Student: Which surface of the target does this binder cover?

Tutor: The target is a WYL domain-containing protein from Vibrio xiamenensis, possibly just one domain of it. The binder, a 68-residue miniprotein, covers the exposed edge of a beta strand and the largely hydrophobic patch beside it. All structures and verdicts on binding here are predictions, with no experiment behind them.

Student: These are the sequences.

Target: MIHSIHAKTKLLITYSDQERGKIATCECAPLDVTEYTEGNKLKIGYQFWNYDGIGRGEVLYIHPKQILAIINKNEQFCPSEFVDWIPNWILPRDWGIYS

Starting binder: NEERRRRKEILEALISIAKALAKEQGKNPDEIIKLLEEAVDEGEDFEVLLSLLKAFFGSNYTFYIFFQ

Folding the sequences together gives this model.
Amino acid sequence: MIHSIHAKTKLLITYSDQERGKIATCECAPLDVTEYTEGNKLKIGYQFWNYDGIGRGEVLYIHPKQILAIINKNEQFCPSEFVDWIPNWILPRDWGIYS
Amino acid sequence: NEERRRRKEILEALISIAKALAKEQGKNPDEIIKLLEEAVDEGEDFEVLLSLLKAFFGSNYTFYIFFQ
């Protein structure tokens, strides 16, 4: 995942969608690695931009335990395709004006 | 029961992947889904199932698998 953020490589992510009770695969761009507190424990979450399917055009928030597979595509993305806010990334990256 | 649940989850995940790859390549996923289902019914292990996917869609993808 981190390498794909730096390389701007599109992914297919297969994950357990607990809200829908099924396994889903979506085309996405990796965005960030976040930290959050659940109870007293610090946990790590992944953020992805969803290109297709249900939730197209939204950020997916995926816990690492939900991830079943990651498929690296031979296709790059440009952050200008979806970044329309002033980013405040947890993980530093060189995305030019979208860093 | 745990083994059966795990095999069902693996099949569901591979079918989800097959549908996504078929959409990307403009193919009909029905044949590969049938092959995956038959292989699971025959008790084939995961490496065989993954090989079926790679044979059907090509080896141009890098797979990182977290269920097994």

How do they fit together?

Tutor: The binder's strand and the loop after it pair with the target's edge: Thr62, Tyr64 and Phe66 form backbone hydrogen bonds with target Asn72, Ile70 and Leu68, respectively. The binder's first helix lies across target Leu12, Thr14, Ile23, Thr25 and Ile71. Each round makes replacements in the best binder so far, called the template.

Student: What does the first round, Ile17Thr + Ala20Ser + Glu24Leu, do?

Tutor: Predicted affinity falls. In the template, Ile17 rests against target Thr14 and Ile71, Ala20 meets target Thr25, and Glu24 forms a salt bridge with target Lys73. The variant has no reliable placement. A more polar helix face and the loss of the charge pair are both plausible causes.

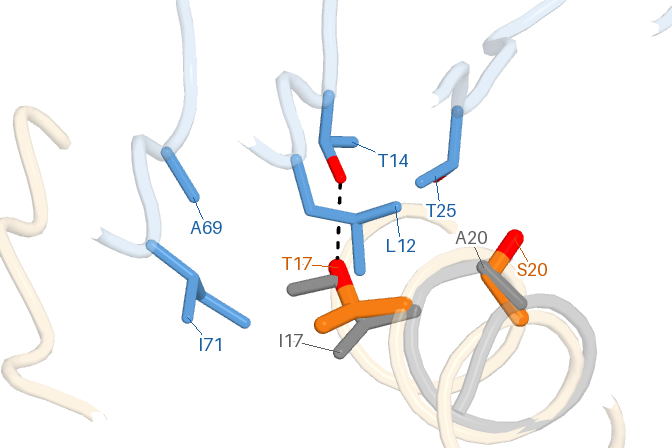
Binder replacements Ile17Thr + Ala20Ser, with old side chains in gray and new ones in orange, near target Leu12, Thr14, Thr25 and Ile71 in blue. Only one of the repeated predictions is pictured each time, with dashes for its possible hydrogen bonds; the text counts only contacts that most of the models share.

Student: And Arg4Glu + Asn60Lys + Tyr64Gln?

Tutor: This is expected to be a stronger binder, and it becomes the template. Binder position 4 has no lasting contact either way, and position 60 keeps its backbone hydrogen bond to target Asn74. Gln64, like the tyrosine, pairs with and leans on target Ile70. These unchanged contacts leave the gain unexplained.

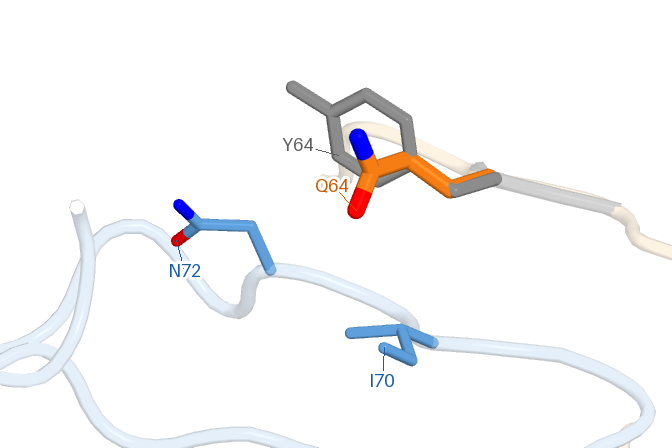
Tyr64Gln on the binder, beside target Ile70 and Asn72.

Student: What about Ala20Met + Lys60Ser + Tyr61Pro?

Tutor: It underperforms badly in silico, with no dependable bound structure. The template's Tyr61 lies against target Ile71 and Lys73. Proline removes that ring and a backbone NH, probably disturbing the strand, while methionine may crowd target Thr25. Serine could in principle keep the backbone bond at binder position 60, but the effects cannot be separated.

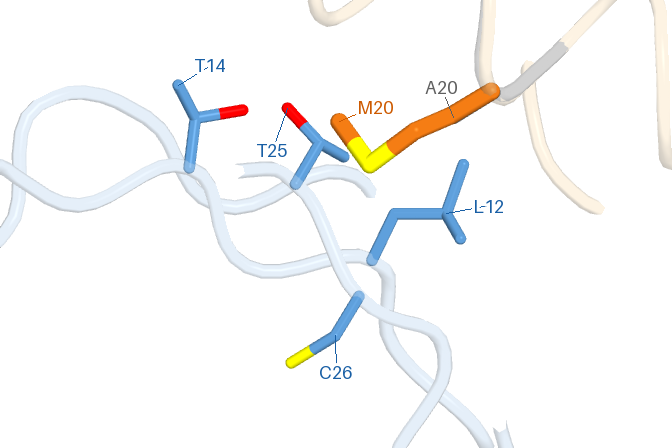
Ala20Met, overlaid on the template's pose, with target Leu12, Thr14, Thr25 and Cys26.

Student: How does Thr62Asn + Gln64Tyr fare?

Tutor: It is inferior by the score. Both positions keep their backbone bonds, to target Asn72 and Ile70, so the contacts offer no explanation. Beta-branched threonine generally suits a strand better than asparagine, which may matter, as may the return to tyrosine.

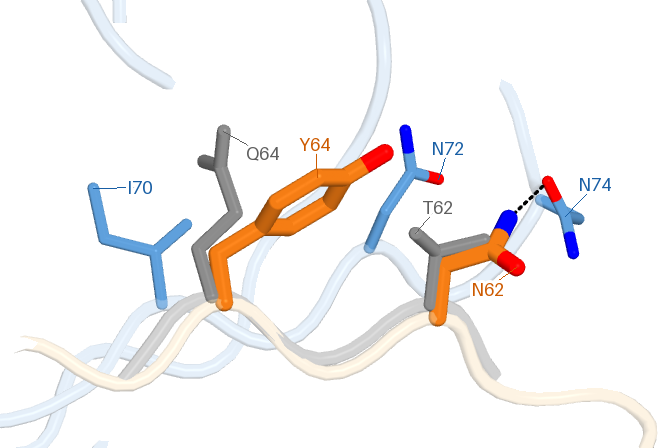
Thr62Asn + Gln64Tyr opposite target Ile70, Asn72 and Asn74.

Student: What happens with Glu12Asp + Ile17Pro + Ile65Gln?

Tutor: Predicted affinity falls sharply, and the binder's position becomes uncertain. In the template, Glu12 lies against target Ile23, and Ile65 only grazes target Leu68 and Ala69. Proline is the likeliest culprit, since it interrupts helical hydrogen bonding just where binder Ile17 meets target Thr14 and Ile71.

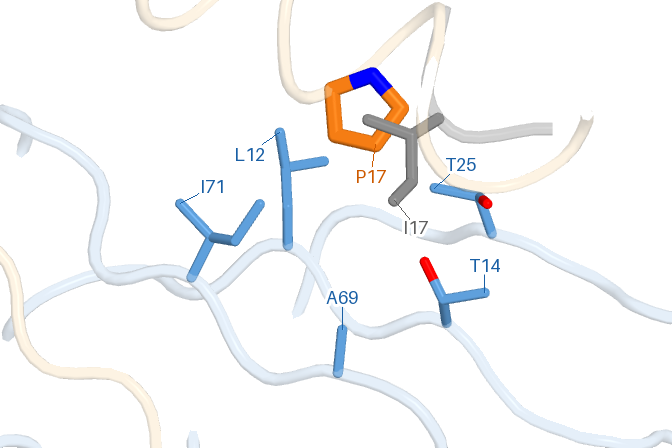
Ile17Pro facing target Leu12, Thr14, Thr25 and Ile71.

Student: And Glu9Leu + Ser16Asn + Phe67Tyr?

Tutor: This is expected to be a much weaker binder, and its contacts cannot be assigned. The template's small Ser16 hydrogen-bonds to target Thr25, including its backbone, and the longer asparagine may not fit that spacing. The others could contribute: binder Phe67 gains a hydroxyl near target Leu68, and Glu9, which brushes target Ile23, loses its charge.

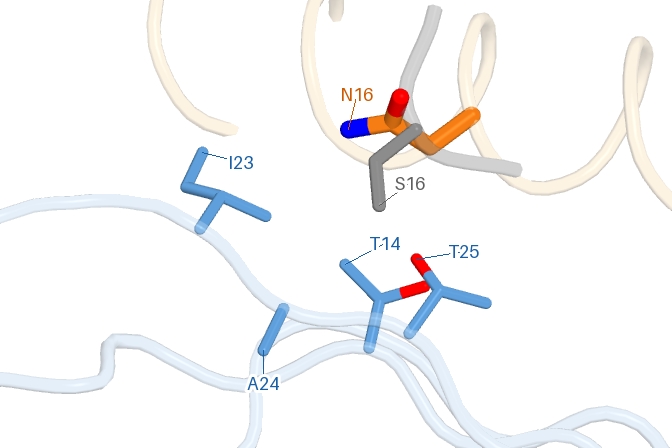
Ser16Asn with target Thr14, Ile23, Ala24 and Thr25.

Student: What comes of Lys19Arg + Leu49Tyr + Phe66Asn?

Tutor: It underperforms in silico. The binder's Phe66 spreads over target Ile67, Leu68, Ala69 and Ile70. Asparagine keeps the backbone bond to Leu68 but gives up that hydrophobic packing, which probably costs more than binder Ile65 recovers by settling onto target Ala69. Binder positions 19 and 49 make no stable contact before or after.

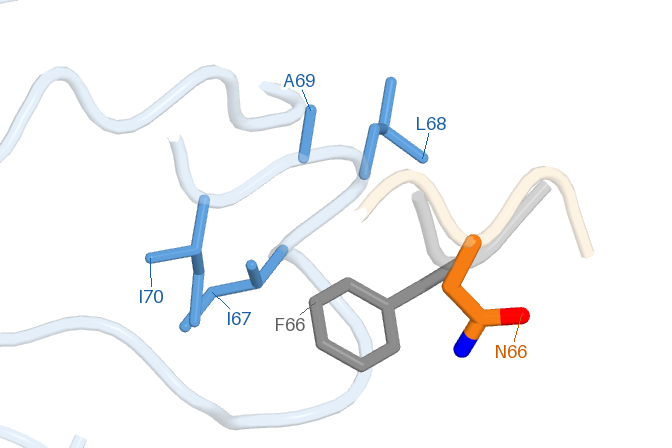
Phe66Asn beside target Ile67, Leu68, Ala69 and Ile70.

Student: How about Asp45Ser + Leu50Ile + Gln64Tyr?

Tutor: Predicted affinity falls. Binder positions 45, in a loop, and 50, in the third helix, stay off the interface, and Tyr64 meets target Ile70 as glutamine does. Tyrosine here again accompanies a loss, which suggests it is less suitable, though the contacts do not show why and it never changes alone.

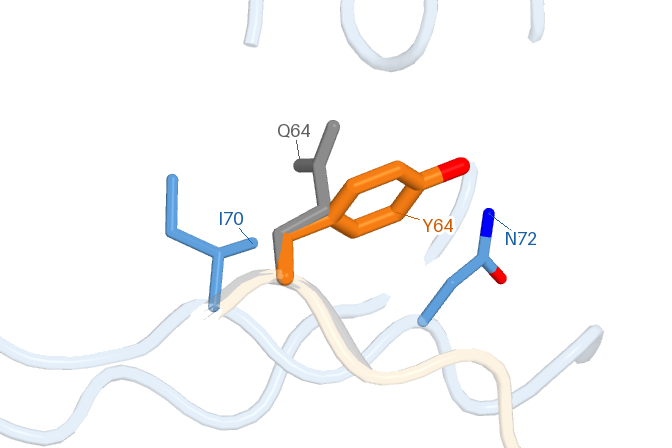
Gln64Tyr next to target Ile70 and Asn72.

Student: What does Glu9Asp + Glu24Tyr + Phe66Leu give?

Tutor: A design far inferior by the score, without a trustworthy docking arrangement. Tyrosine cannot keep the salt bridge from binder Glu24 to target Lys73. Aspartate, near target Ile23, favors helices less than glutamate, and leucine offers less surface than phenylalanine to the target's edge. The blame cannot be pinned on any one of them.

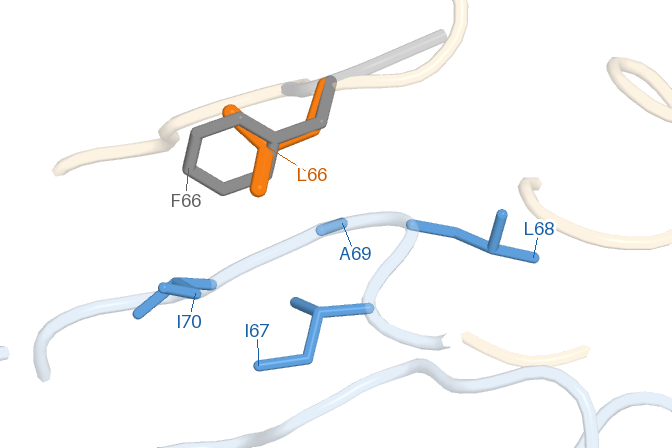
Phe66Leu against the target stretch from Ile67 to Ile70.

Student: And Glu9Ile + Lys19Arg?

Tutor: This outperforms the template in silico, so both replacements carry forward. Binder position 9 still only brushes target Ile23, and position 19 still has no steady partner. Isoleucine may suit the hydrophobic surroundings better than a carboxylate, but no new contact confirms that.

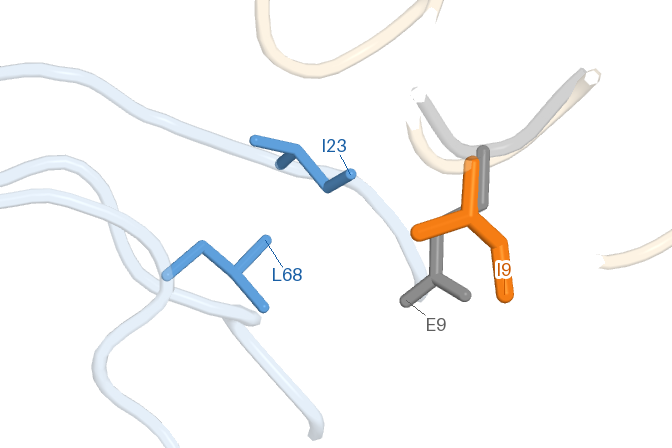
Glu9Ile near target Ile23 and Leu68.

Student: What about Ala20Thr + Phe46Asn + Ile65Leu?

Tutor: Predicted affinity rises, making this the template. Binder Thr20 keeps alanine's contact with target Thr25 and also reaches Leu12, perhaps because its small branched side chain fills a gap. Binder position 46 remains off the interface, and Leu65 still just skims target Leu68 and Ala69. Elsewhere, binder Ile9 and Ala13 now press on target Leu68. Binder Glu24 keeps its salt bridge to target Lys73 but stops packing against it, and is no longer close to the like charge of target Glu75. The credit belongs to the set.

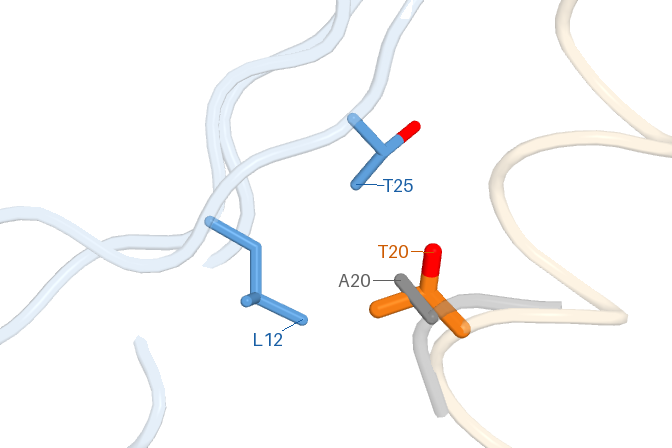
Ala20Thr with target Leu12 and Thr25.

Student: How does Phe63Asn + Phe66Pro turn out?

Tutor: It is expected to be a far weaker binder, and no credible complex emerges. Two binder rings disappear: Phe63 from target Ile71, and Phe66 from target Ile67 through Ile70. Proline also cannot donate a backbone hydrogen bond, so the pairing with target Leu68 probably suffers along with the packing.

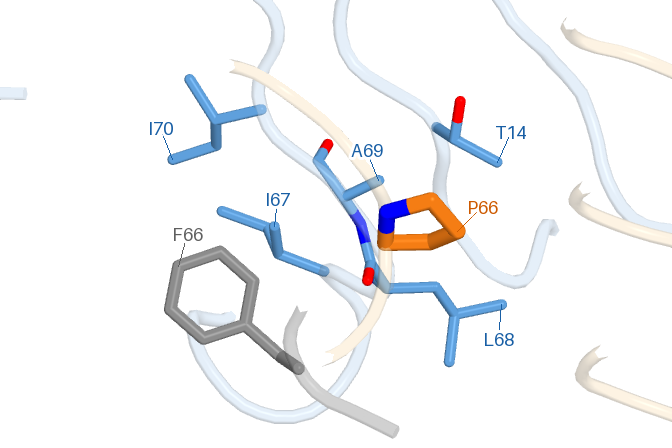
Phe66Pro, superposed on the template's pose, with target Thr14 and Ile67 through Ile70.

Student: And Glu12Ala + Phe66Asn?

Tutor: That is inferior by the score. Binder Glu12 lies against target Ile23 and hydrogen-bonds to its backbone, whereas alanine hardly reaches it, and binder Ala13 loses touch with it too. Binder Asn66 keeps its pairing and packing with target Leu68 and adds a hydrogen bond to the backbone of target Ile67, but covers less than the ring. The new bond apparently cannot offset the combined losses.

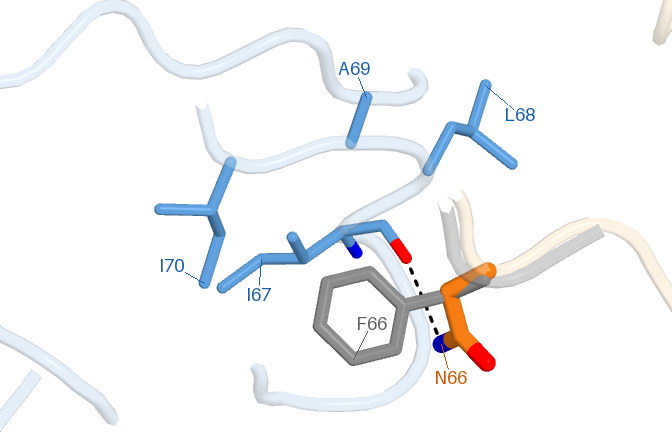
Phe66Asn alongside target residues Ile67 to Ile70.

Student: What is the effect of Arg7Lys + Gln64Glu?

Tutor: The variant is superior by the score and takes over as the template. Binder position 7, in the first helix, has no persistent contact in either form, and Glu64 retains the backbone bond to target Ile70. The added negative charge might help, but the contacts do not account for the improvement.

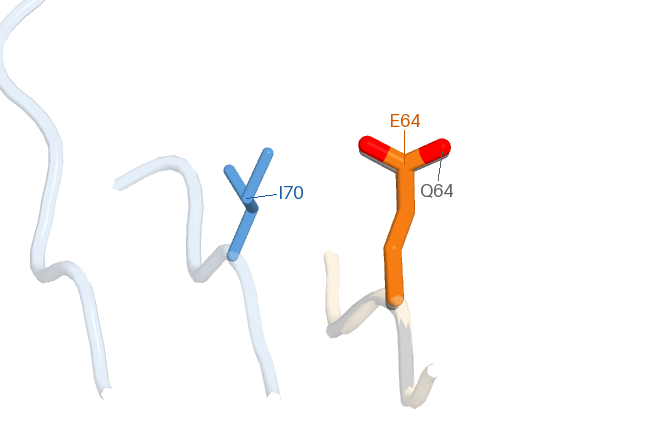
Gln64Glu beside target Ile70.

Student: What about Phe63Arg + Glu64Lys + Phe66Tyr?

Tutor: Predicted affinity falls steeply, leaving the binding geometry unresolved. Arginine puts a charge where binder Phe63 covers the hydrophobic target Ile71, a likely mismatch. Lysine reverses the charge opposite target Ile70, and tyrosine adds a hydroxyl to the ring on the target's edge, so either may add to the loss.

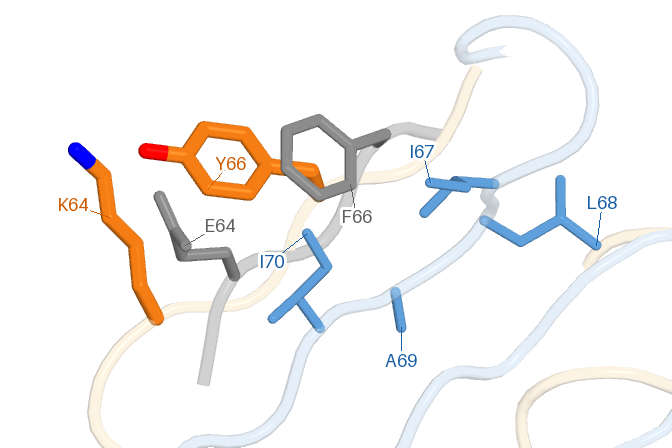
Glu64Lys + Phe66Tyr, placed on the template's pose, with target Ile67 through Ile70.

Student: How does Glu64Gln + Phe66Leu compare?

Tutor: Predicted affinity is about level, and the template stays. Both backbone bonds survive, and binder Gln64 also leans on target Ile70. Binder Leu66 loses target Ala69 but still covers Ile67, Leu68 and Ile70. Leucine thus seems tolerable here, which hints that its companion replacements drive the large loss in the earlier Phe66Leu round, although that template differs.

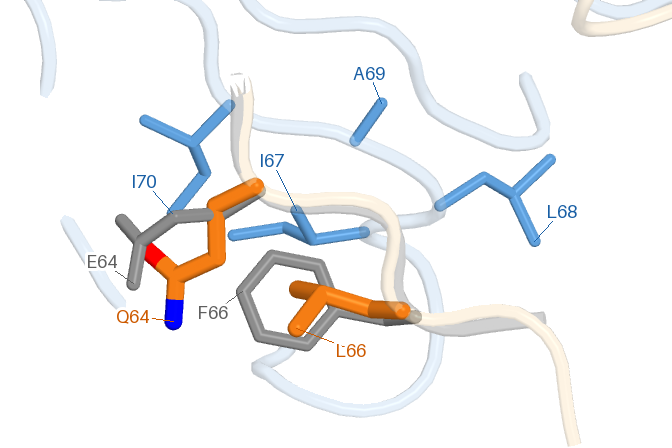
Glu64Gln + Phe66Leu along target Ile67, Leu68, Ala69 and Ile70.

Student: And Lys60Phe + Leu65Tyr?

Tutor: It roughly ties in silico, so neither replacement is kept. Binder Phe60 preserves the backbone bond to target Asn74. Unlike leucine, Tyr65 lies across target Ile67 through Ile70 and pairs with the Ile70 backbone, while binder Glu64 gains contacts with target Ile70 and Asn72. But in the binder's helix, Glu12 loses its hydrogen bond to target Ile23, Ala13 leaves that residue, and Leu21 leaves target Leu12. Gains along the strand may be cancelled by losses along the helix.

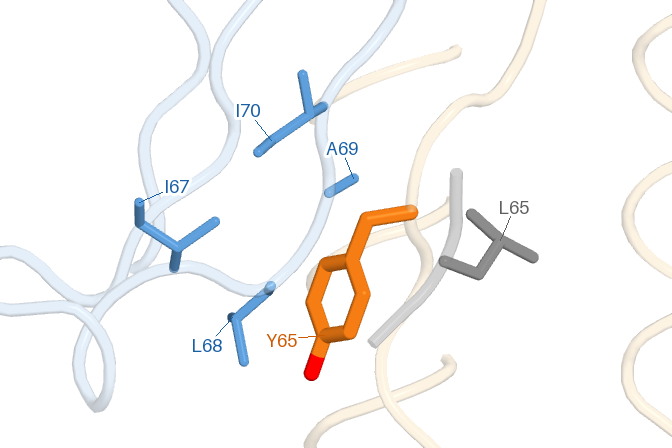
Leu65Tyr with target residues Ile67 to Ile70.

Student: Which design is best overall?

Tutor: The one carrying Arg4Glu + Arg7Lys + Glu9Ile + Lys19Arg + Ala20Thr + Phe46Asn + Asn60Lys + Tyr64Glu + Ile65Leu. It is expected to be a far stronger binder than the start, and its interface is modelled with confidence.

Final binder: NEEERRKKIILEALISIARTLAKEQGKNPDEIIKLLEEAVDEGEDNEVLLSLLKAFFGSKYTFELFFQ

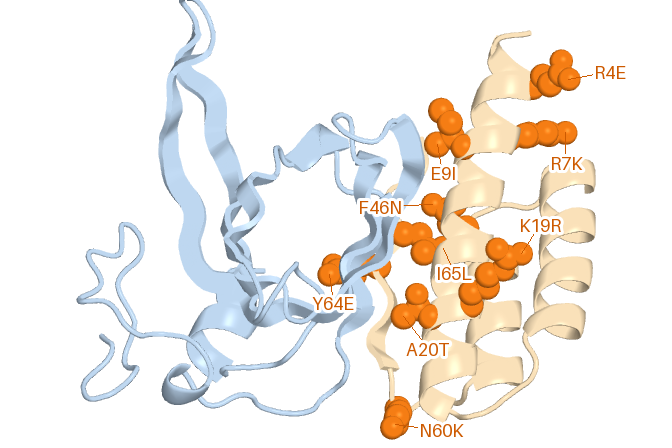
The whole final complex, with the target in pale blue, the binder in pale orange and side chains that differ from the start as orange spheres.

Student: So what does this target want from a binder?

Tutor: The predictions favor backbone hydrogen bonds from binder positions 60, 62, 64 and 66 to target Asn74, Asn72, Ile70 and Leu68, flanked by hydrophobic side chains. Binder Tyr61 and Phe63 cover target Ile71, Phe67 meets target Leu68, and position 66 suits phenylalanine or, apparently, leucine. At binder position 64, glutamate or glutamine appears preferable to tyrosine.

On the binder's helix, they favor Ile9 and Ala13 against target Leu68, Ile17 against target Thr14 and Ile71, and Thr20 and Leu21 against target Leu12. Polar links complete that face: binder Glu12 to the backbone of target Ile23, a small Ser16 to target Thr25, and an acidic Glu24 to target Lys73.

They disfavor proline in the contacting segments, strongly polar or charged replacements for binder Phe63 and Phe66, and loss of those polar links. Extra contacts along the strand may bring nothing if the helix loosens. Because every round combines replacements, each single-position preference remains an inference.